Changing a nanobody against guanylate cyclase

The target, guanylate cyclase: MKGLIFTEFMELVEREFGLEVLDTILDEAGDSGIYTSVGSYDHKALVKLIVTLSKKTDIPSEQLQEVFGQSVFITLYKSMPDNAELNQCASSFQFIRHVEDYIHLEVKKLYPDAKPPSFDFISETQTEMVFDYKSARCMSHVCLGLIKGCAEHFNESVNIATQSQTTNHDHVRFTLTLGS

The starting nanobody, numbered sequentially along its chain: QVQLQESGGGLVQAGGSLRLSCTTSGFIEELRVASWFRQAPGEEREFVGEIYRNLGITRYADSVKGRFTISRDNAKNTFYLQMNSLKTEDTAVYYCARKVKPYAPRSDIRYLDPWGQGTQVTVSS

This is the structural model for those sequences.
């Protein structure tokens, strides 16, 4: 996981909850708060910060994951290498299809043993997309937030329904419906 | 200094709906969390719900969950309390207030400053 994601999370916490809260959650999580944008770090460190923030604020960790995913989308979008298909996308549905293919190829090149999250596309119409999100990281609420950020980037109104297909939430069905 | 003013109160029949507005002005960067409270005659102010202005996260008192919805329009610097399926027990003066510290306990009125002047909601049977 790129250090950029951690710096964005810490900036969100400072902005929305204040520096005192940020310092407290870093101390309680045993996290130095030192991340380089290009560094690679374990995603479990982010989960620990989110859980610690959840305990401090009494906000469910699922809600914090969702609002963070929505907030960080544009930063992740800009951090991707230039790609003509991704840069030319005109809709969230188009972007979601291309980014899944791109992420799968690029992550495997850098980390051959990695198991990146994947989307199994089930159906698509002009107004509805259905896919299954599969990830060993079980971060479906960050994925939900990223989709909301994606829709916001393309100026689209998207209704999102989720349904877990397993008890451990490593397989979640997403139903995206375009609004007006 | 942020200022808050409620509007939209009135008389409504039980089972009806009403939408309250909280218009904010002044230095709105100080307003990270807006809270709705209500006060029935002879009672203390009771937490109704709150919203994070930028994050959109909402929390509600158990007595209003599923019936009341808080939203915001940041372009208009306004928060809304949509009240559906109103009951006579919902009769009160409704206040919006700024939560001084976003992480403070939601019912602790010591952390609410400033308050609006309130708007009367009356639910008839």
């Amino acid at each position: 996981m790129k250090g950029l994601i951690f710096t964005e999370f810490m900036e969100l916490v400072e902005r929305e909850f204040g520096l005192e809260v940020l310092d407290t959650i870093l101390d309680e999580a045993g996290d130095s708060g030192i991340y380089t944008s290009v560094g690679s770090y374990d995603h479990k460190a982010l989960v620990k910060l989110i859980v610690t923030l959840s305990k401090k604020t009494d906000i469910p960790s699922e809600q914090l994951q969702e609002v963070f995913g929505q907030s960080v989308f544009i930063t992740l979008y800009k951090s991707m290498p230039d790609n003509a298909e991704l840069n030319q996308c005109a809709s969230s549905f188009q972007f979601i299809r291309h980014v899944e293919d791109y992420i799968h190829l690029e992550v495997k090149k850098l980390y051959p043993d990695a198991k990146p999250p994947s989307f199994d596309f089930i159906s698509e119409t002009q107004t509805e997309m259905v896919f299954d999100y599969k990830s060993a990281r079980c971060m479906s609420h960050v994925c939900l937030g990223l989709i909301k950020g994606c829709a916001e980037h393309f100026n689209e109104s998207v209704n999102i329904a989720t349904q877990s297909q397993t008890t451990n939430h490593d397989h979640v069905r997403f139903t995206l419906t375009l609004g007006s | 200094q942020v200022q808050l003013q409620e509007s939209g109160g009135g008389l409504v029949q039980a089972g009806g709906s009403l939408r309250l507005s909280c218009t904010t002005s002044g230095f709105i960067e100080e307003l990270r969390v807006a809270s709705w409270f209500r006060q029935a005659p002879g009672e203390e102010r009771e937490f109704v719900g709150e919203i994070y202005r930028n994050l959109g996260i909402t929390r509600y008192a158990d007595s209003v969950k599923g019936r009341f919805t808080i939203s915001r329009d940041n372009a208009k610097n306004t928060f809304y309390l949509q009240m559906n399926s109103l009951k006579t027990e919902d009769t009160a003066v409704y206040y919006c207030a700024r939560k001084v510290k976003p992480y403070a306990p939601r019912s602790d009125i010591r952390y609410l400053d400033p308050w609006g002047q309130g708007t009367q909601v009356t639910v008839s049977s």

All structures and outcomes here are computed predictions about the interface, not measurements.

Problem: The starting nanobody is the first parent, meaning the best design so far. What happens with I57V and T58L in its CDR2 loop?

Solution: The mutant greatly underperforms in silico. In the parent, Ile57 lies against target Ile59, Gln63 and Val67, while Thr58 only grazes Gln63. The mutant cannot be placed reliably on the target. Valine may be too short, though either change could be responsible. The parent stays unless a mutant outperforms it.

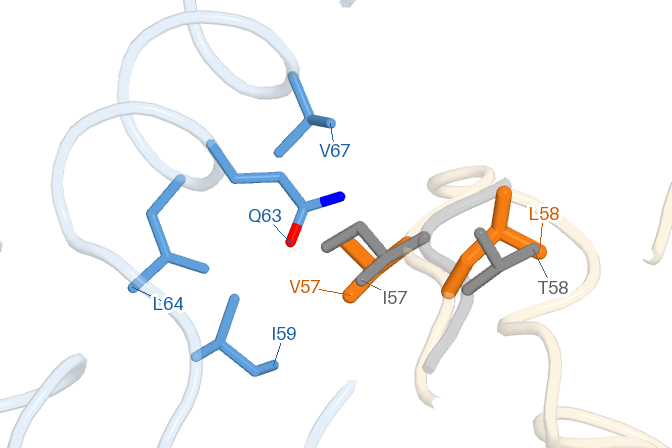
I57V and T58L near target Ile59, Gln63 and Val67, with old side chains gray, new ones orange and target residues blue. In every panel, a dashed line is a polar contact in that particular model; the text follows the consensus of the predictions, so the two can differ.

Problem: How does R32F in CDR1 fare together with L55Y in CDR2?

Solution: The pair underperforms by a wide margin. Binder Arg32 skims the target from Glu14 to Gly18, and binder Leu55 rests on helix residues Glu16 and Phe17. With aromatic rings at both positions, no dependable binding arrangement emerges, perhaps because of their bulk.

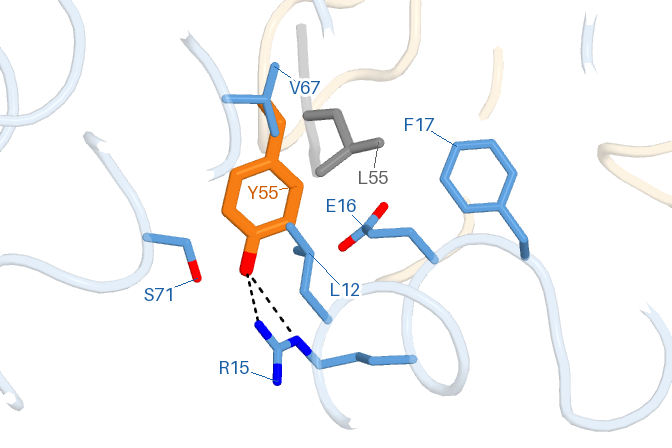
L55Y beside target Leu12, Glu16, Phe17 and Val67.

Problem: What follows from replacing two arginines, with R32D in CDR1 and R59S in CDR2?

Solution: This mutant underperforms in silico, and its placement is uncertain. The parent's Arg59 hydrogen bonds to the backbone of target Thr57, which serine may not reach. Aspartate at binder position 32 could also be repelled by target Glu14 and Glu16.

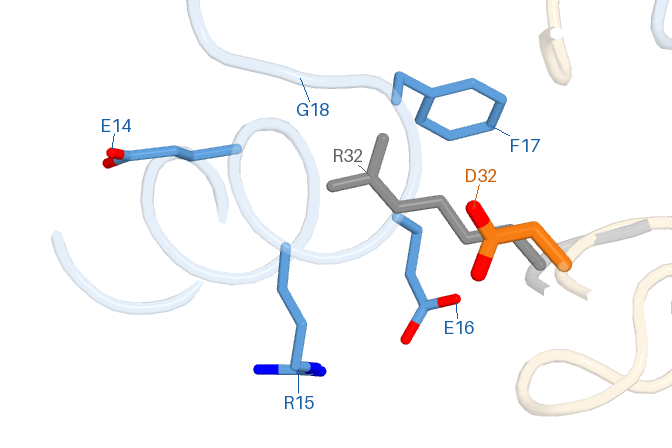
R32D beside target Glu14, Arg15 and Glu16.

Problem: How do R32I in CDR1 and T58N in CDR2 compare with the parent?

Solution: They underperform heavily. Both original residues only brush the target, yet the mutant has no reliable position on it. Such light contacts do not explain so large a drop.

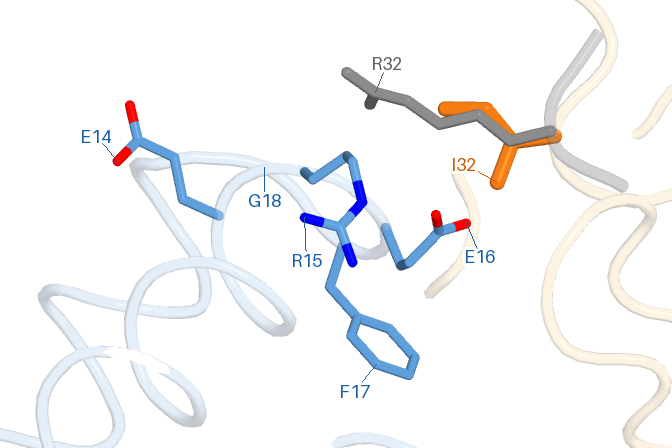
R32I along the target stretch from Glu14 to Gly18.

Problem: Suppose CDR2 takes Y52M, N54A and L55F at once. What is the result?

Solution: The mutant underperforms severely in silico and has no convincing docked arrangement. In the parent, Tyr52 presses on target Phe17 and Ile59, Asn54 hydrogen bonds to target Glu16, and Leu55 covers target Glu16 and Phe17. Alanine's side chain cannot make that bond, and the other changes alter the packing shapes, so no single cause can be picked out.

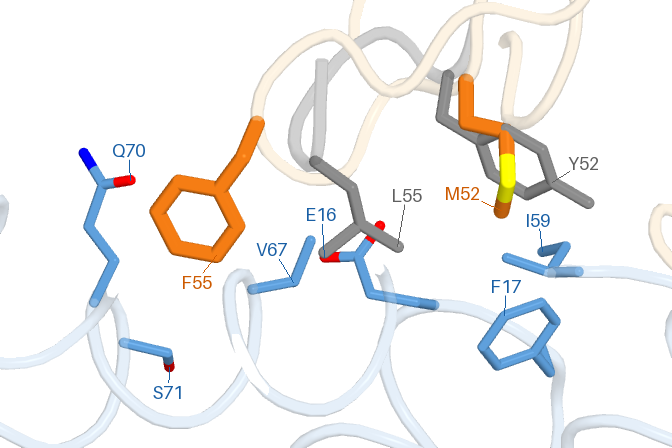
L55F and Y52M near target Glu16, Phe17, Ile59 and Val67.

Problem: What does I109L in CDR3 do alone?

Solution: It roughly matches the parent and is not kept. Neither isoleucine nor its isomer leucine makes lasting contact with the target here.

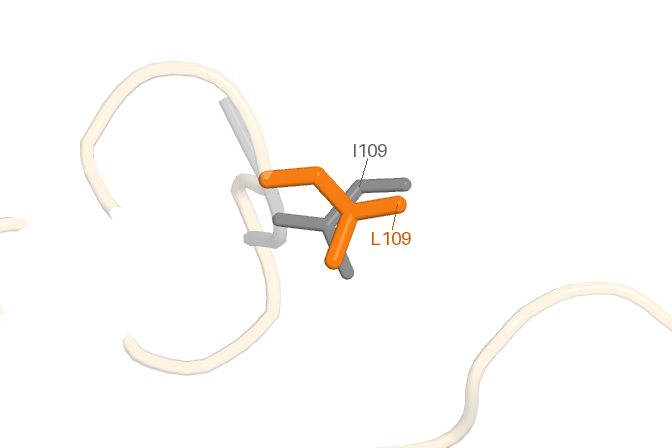
I109L, with no target residue near enough to draw.

Problem: What if I109L comes with S107D, also in CDR3?

Solution: The pair outperforms in silico and becomes the new parent. Since I109L alone is neutral, the gain seems to depend on Asp107, alone or with Leu109. Neither position touches the target steadily before or after, so contacts leave the gain unexplained.

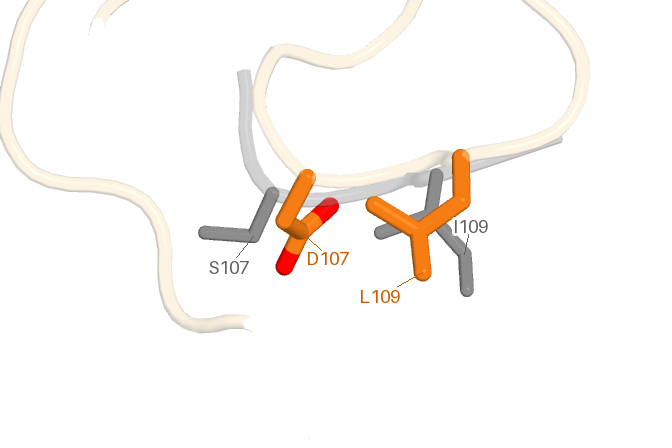
S107D and I109L, with no target residue near enough to draw.

Problem: How does the design respond to N54M in CDR2 plus Y103F in CDR3?

Solution: It underperforms the new parent by far. Binder Asn54 hydrogen bonds to target Glu16, while binder Tyr103 hydrogen bonds to target Glu20 and leans on Val21. The changes remove both side-chain donors, which may be why the mutant cannot be positioned with confidence.

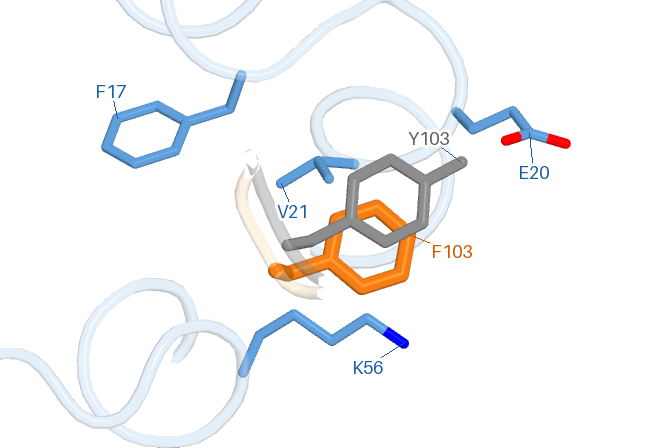
Y103F near target Phe17, Glu20, Val21 and Lys56.

Problem: What comes of R32G in CDR1 with Y103N in CDR3?

Solution: The mutant performs about level with the parent, which stays. In this parent, Arg32 hydrogen bonds to the backbone of target Arg15, whereas glycine makes no persistent contact. Binder Asn103 still meets target Val21 but loses the bond to Glu20. Apparently neither hydrogen bond is indispensable, although the changes could offset each other.

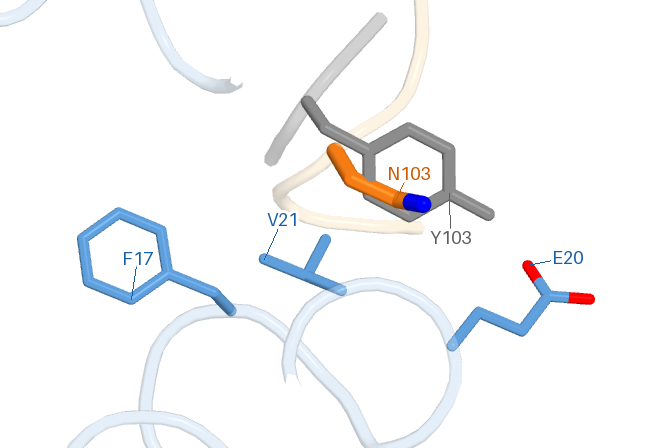
Y103N near target Phe17, Glu20 and Val21.

Problem: What is the effect of the single CDR2 change Y52E?

Solution: It greatly underperforms in silico. The tyrosine ring sits against target Phe17 and Ile59, and with glutamate no trustworthy complex is predicted. A likely reason is that glutamate gives up the ring's packing and brings a charge to a hydrophobic patch.

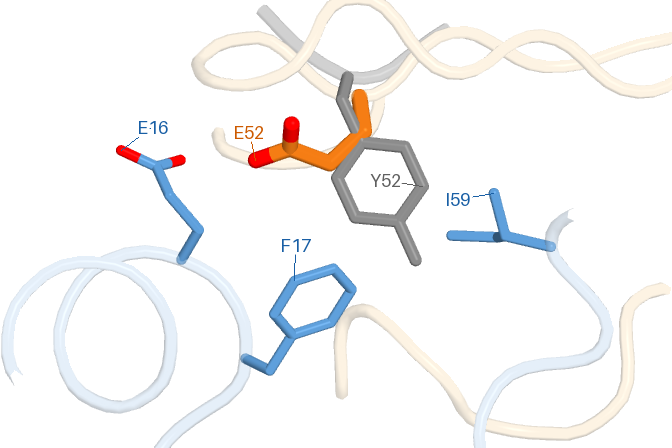
Y52E laid onto the parent's pose, near target Glu16, Phe17 and Ile59.

Problem: How do V100R, Y103D and L112Q, all in CDR3, fare together?

Solution: They outperform the parent, and all are carried forward. Binder Asp103 keeps the contact with target Val21 and trades tyrosine's hydrogen bond to Glu20 for packing and a salt bridge with target Lys56. Binder Arg32 also settles against target Glu16, and binder Pro102 against target Phe17. Positions 100 and 112 have no stable target contact in either design. The new charge pair is a plausible source of the gain, but this mutant does not isolate it.

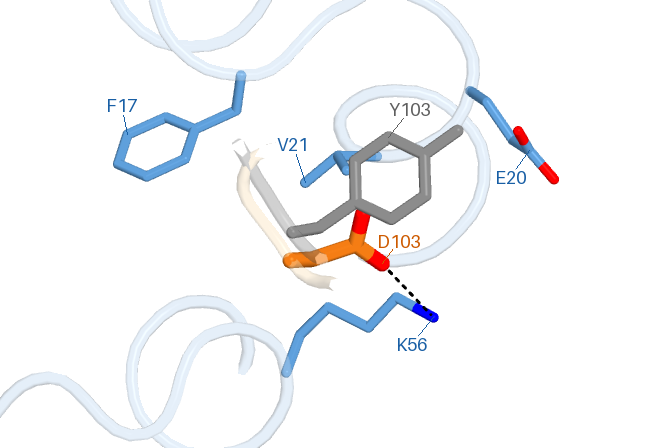
Y103D near target Glu20, Val21 and Lys56.

Problem: What happens when L55K and I57N in CDR2 join D103P in CDR3?

Solution: The mutant underperforms sharply, with no reliable fit to the target. Polar side chains replace the binder's leucine on target Glu16 and Phe17 and its isoleucine on target Ile59, Gln63 and Val67. Proline also cannot form the salt bridge to target Lys56. Any of these losses could contribute.

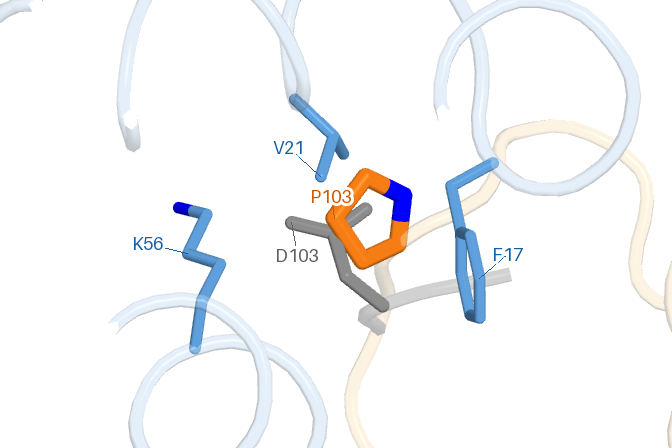
D103P laid onto the parent's pose, near target Phe17, Val21 and Lys56.

Problem: Where does I57H alone, in CDR2, leave the design?

Solution: It underperforms by a large margin in silico. Isoleucine nestles among target Ile59, Gln63 and Val67, where a loop leads into a helix, while the histidine mutant's placement is unresolved. A flat, polar ring probably suits this largely hydrophobic spot less well than a branched hydrocarbon.

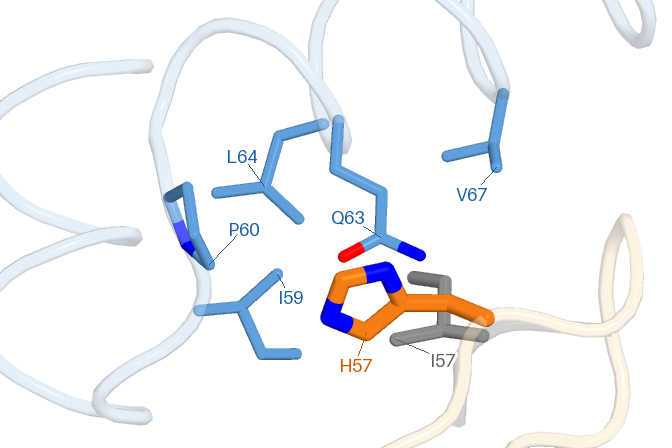
I57H laid onto the parent's pose, near target Ile59, Gln63 and Val67.

Problem: What do L55F in CDR2 and D103N in CDR3 do together?

Solution: They underperform heavily. Binder Phe55 keeps target Glu16 and reaches Leu12 and Val67, but loses leucine's contact with Phe17. The binder's neutral Asn103 retains target Val21 without the salt bridge to Lys56. A salt bridge from binder Arg59 to target Asp58 also disappears. The new packing does not appear to make up for the losses.

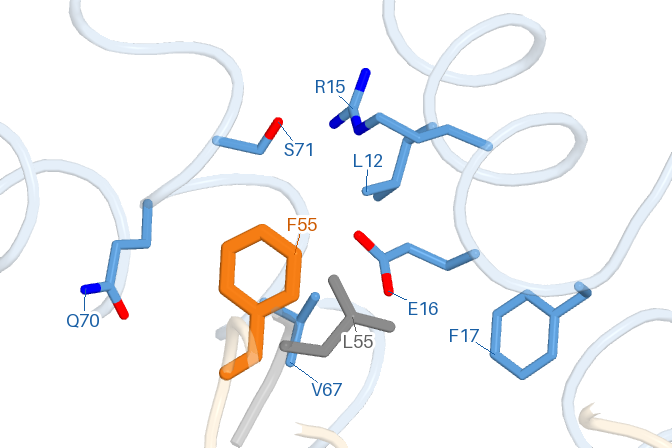
L55F among target Leu12, Glu16, Phe17 and Val67.

Problem: What is the effect of the single CDR2 change Y52F?

Solution: It outperforms in silico and becomes the parent. Phenylalanine rests on target Phe17 and Ile59 just as tyrosine does. Together with Y52E, this suggests that the patch favors a nonpolar ring and has no use for the hydroxyl. The salt bridge from binder Arg59 to target Asp58 is lost here too, so it seems dispensable.

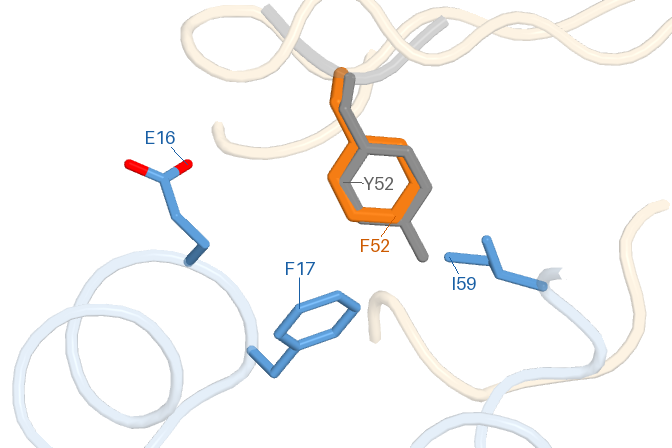
Y52F near target Glu16, Phe17 and Ile59.

Problem: How does the design respond to R32E in CDR1?

Solution: It greatly underperforms. Binder Arg32 hydrogen bonds to the backbone of target Arg15 and lies along Arg15 and Glu16, while glutamate holds no regular contact. Because glycine is tolerated in an earlier parent alongside Y103N, lost contact may be only part of the cause. Repulsion from target Glu14 and Glu16 could add to it.

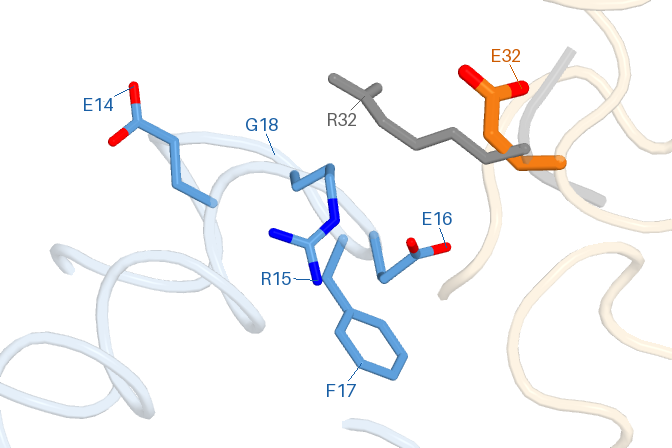
R32E beside target Glu14, Arg15 and Glu16.

Problem: What results from I57L in CDR2 with D103N in CDR3?

Solution: The mutant underperforms by far in silico. Binder Leu57 meets target Ile59, Gln63 and Val67 as isoleucine does, while Asn103 keeps target Val21 but again loses the Lys56 salt bridge. Binder Arg59 gains contact with target Ile59, and binder Pro102 leaves target Phe17. Both mutants carrying D103N fall steeply, which points to the charge at 103, though each has a second change that may share the blame.

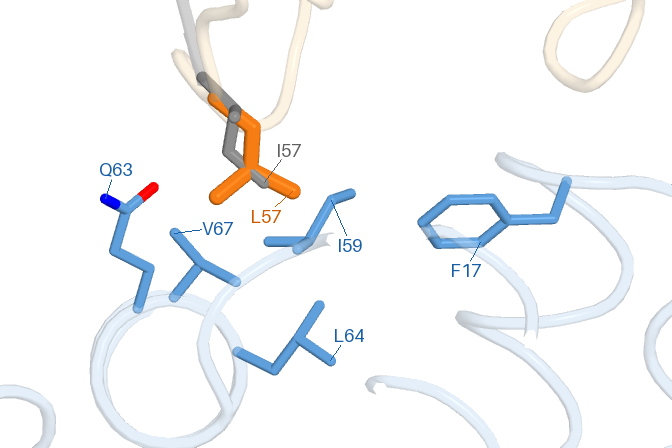
I57L near target Phe17, Ile59, Gln63 and Val67.

The best design overall carries Y52F, V100R, Y103D, S107D, I109L and L112Q. It far outperforms the starting nanobody in silico, and its interface is predicted with moderate confidence.

Its sequence: QVQLQESGGGLVQAGGSLRLSCTTSGFIEELRVASWFRQAPGEEREFVGEIFRNLGITRYADSVKGRFTISRDNAKNTFYLQMNSLKTEDTAVYYCARKRKPDAPRDDLRYQDPWGQGTQVTVSS

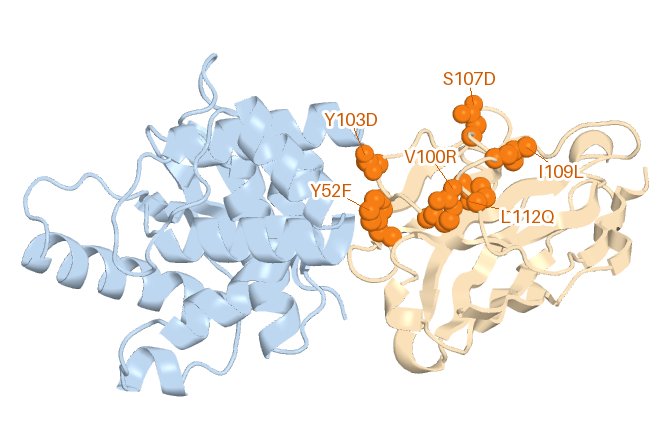
The whole final complex, with the target pale blue, the binder pale orange and side chains that differ from the start as orange spheres.

Against this target, the predictions favor a hydrophobic CDR2 surface over target Phe17, Ile59 and Val67. On the binder, that means phenylalanine at 52, leucine at 55 and isoleucine at 57, with Pro102 of CDR3 also leaning on target Phe17.

Around this core they favor matched polar partners: binder Arg32 on the backbone of target Arg15, Asn54 on target Glu16, Arg59 on the backbone of target Thr57, and Asp103 opposite target Lys56. Support for binder positions 54, 55, 59 and 103 comes only from contacts and combined changes. Binder Asp107 also appears helpful despite having no steady contact.

The clearest things to avoid in the binder are glutamate at 32 or 52 and histidine at 57. More tentatively, the predictions disfavor aromatic rings at 55, removing the hydrogen-bond donor at 54, and giving up the negative charge at 103 once it pairs with target Lys56.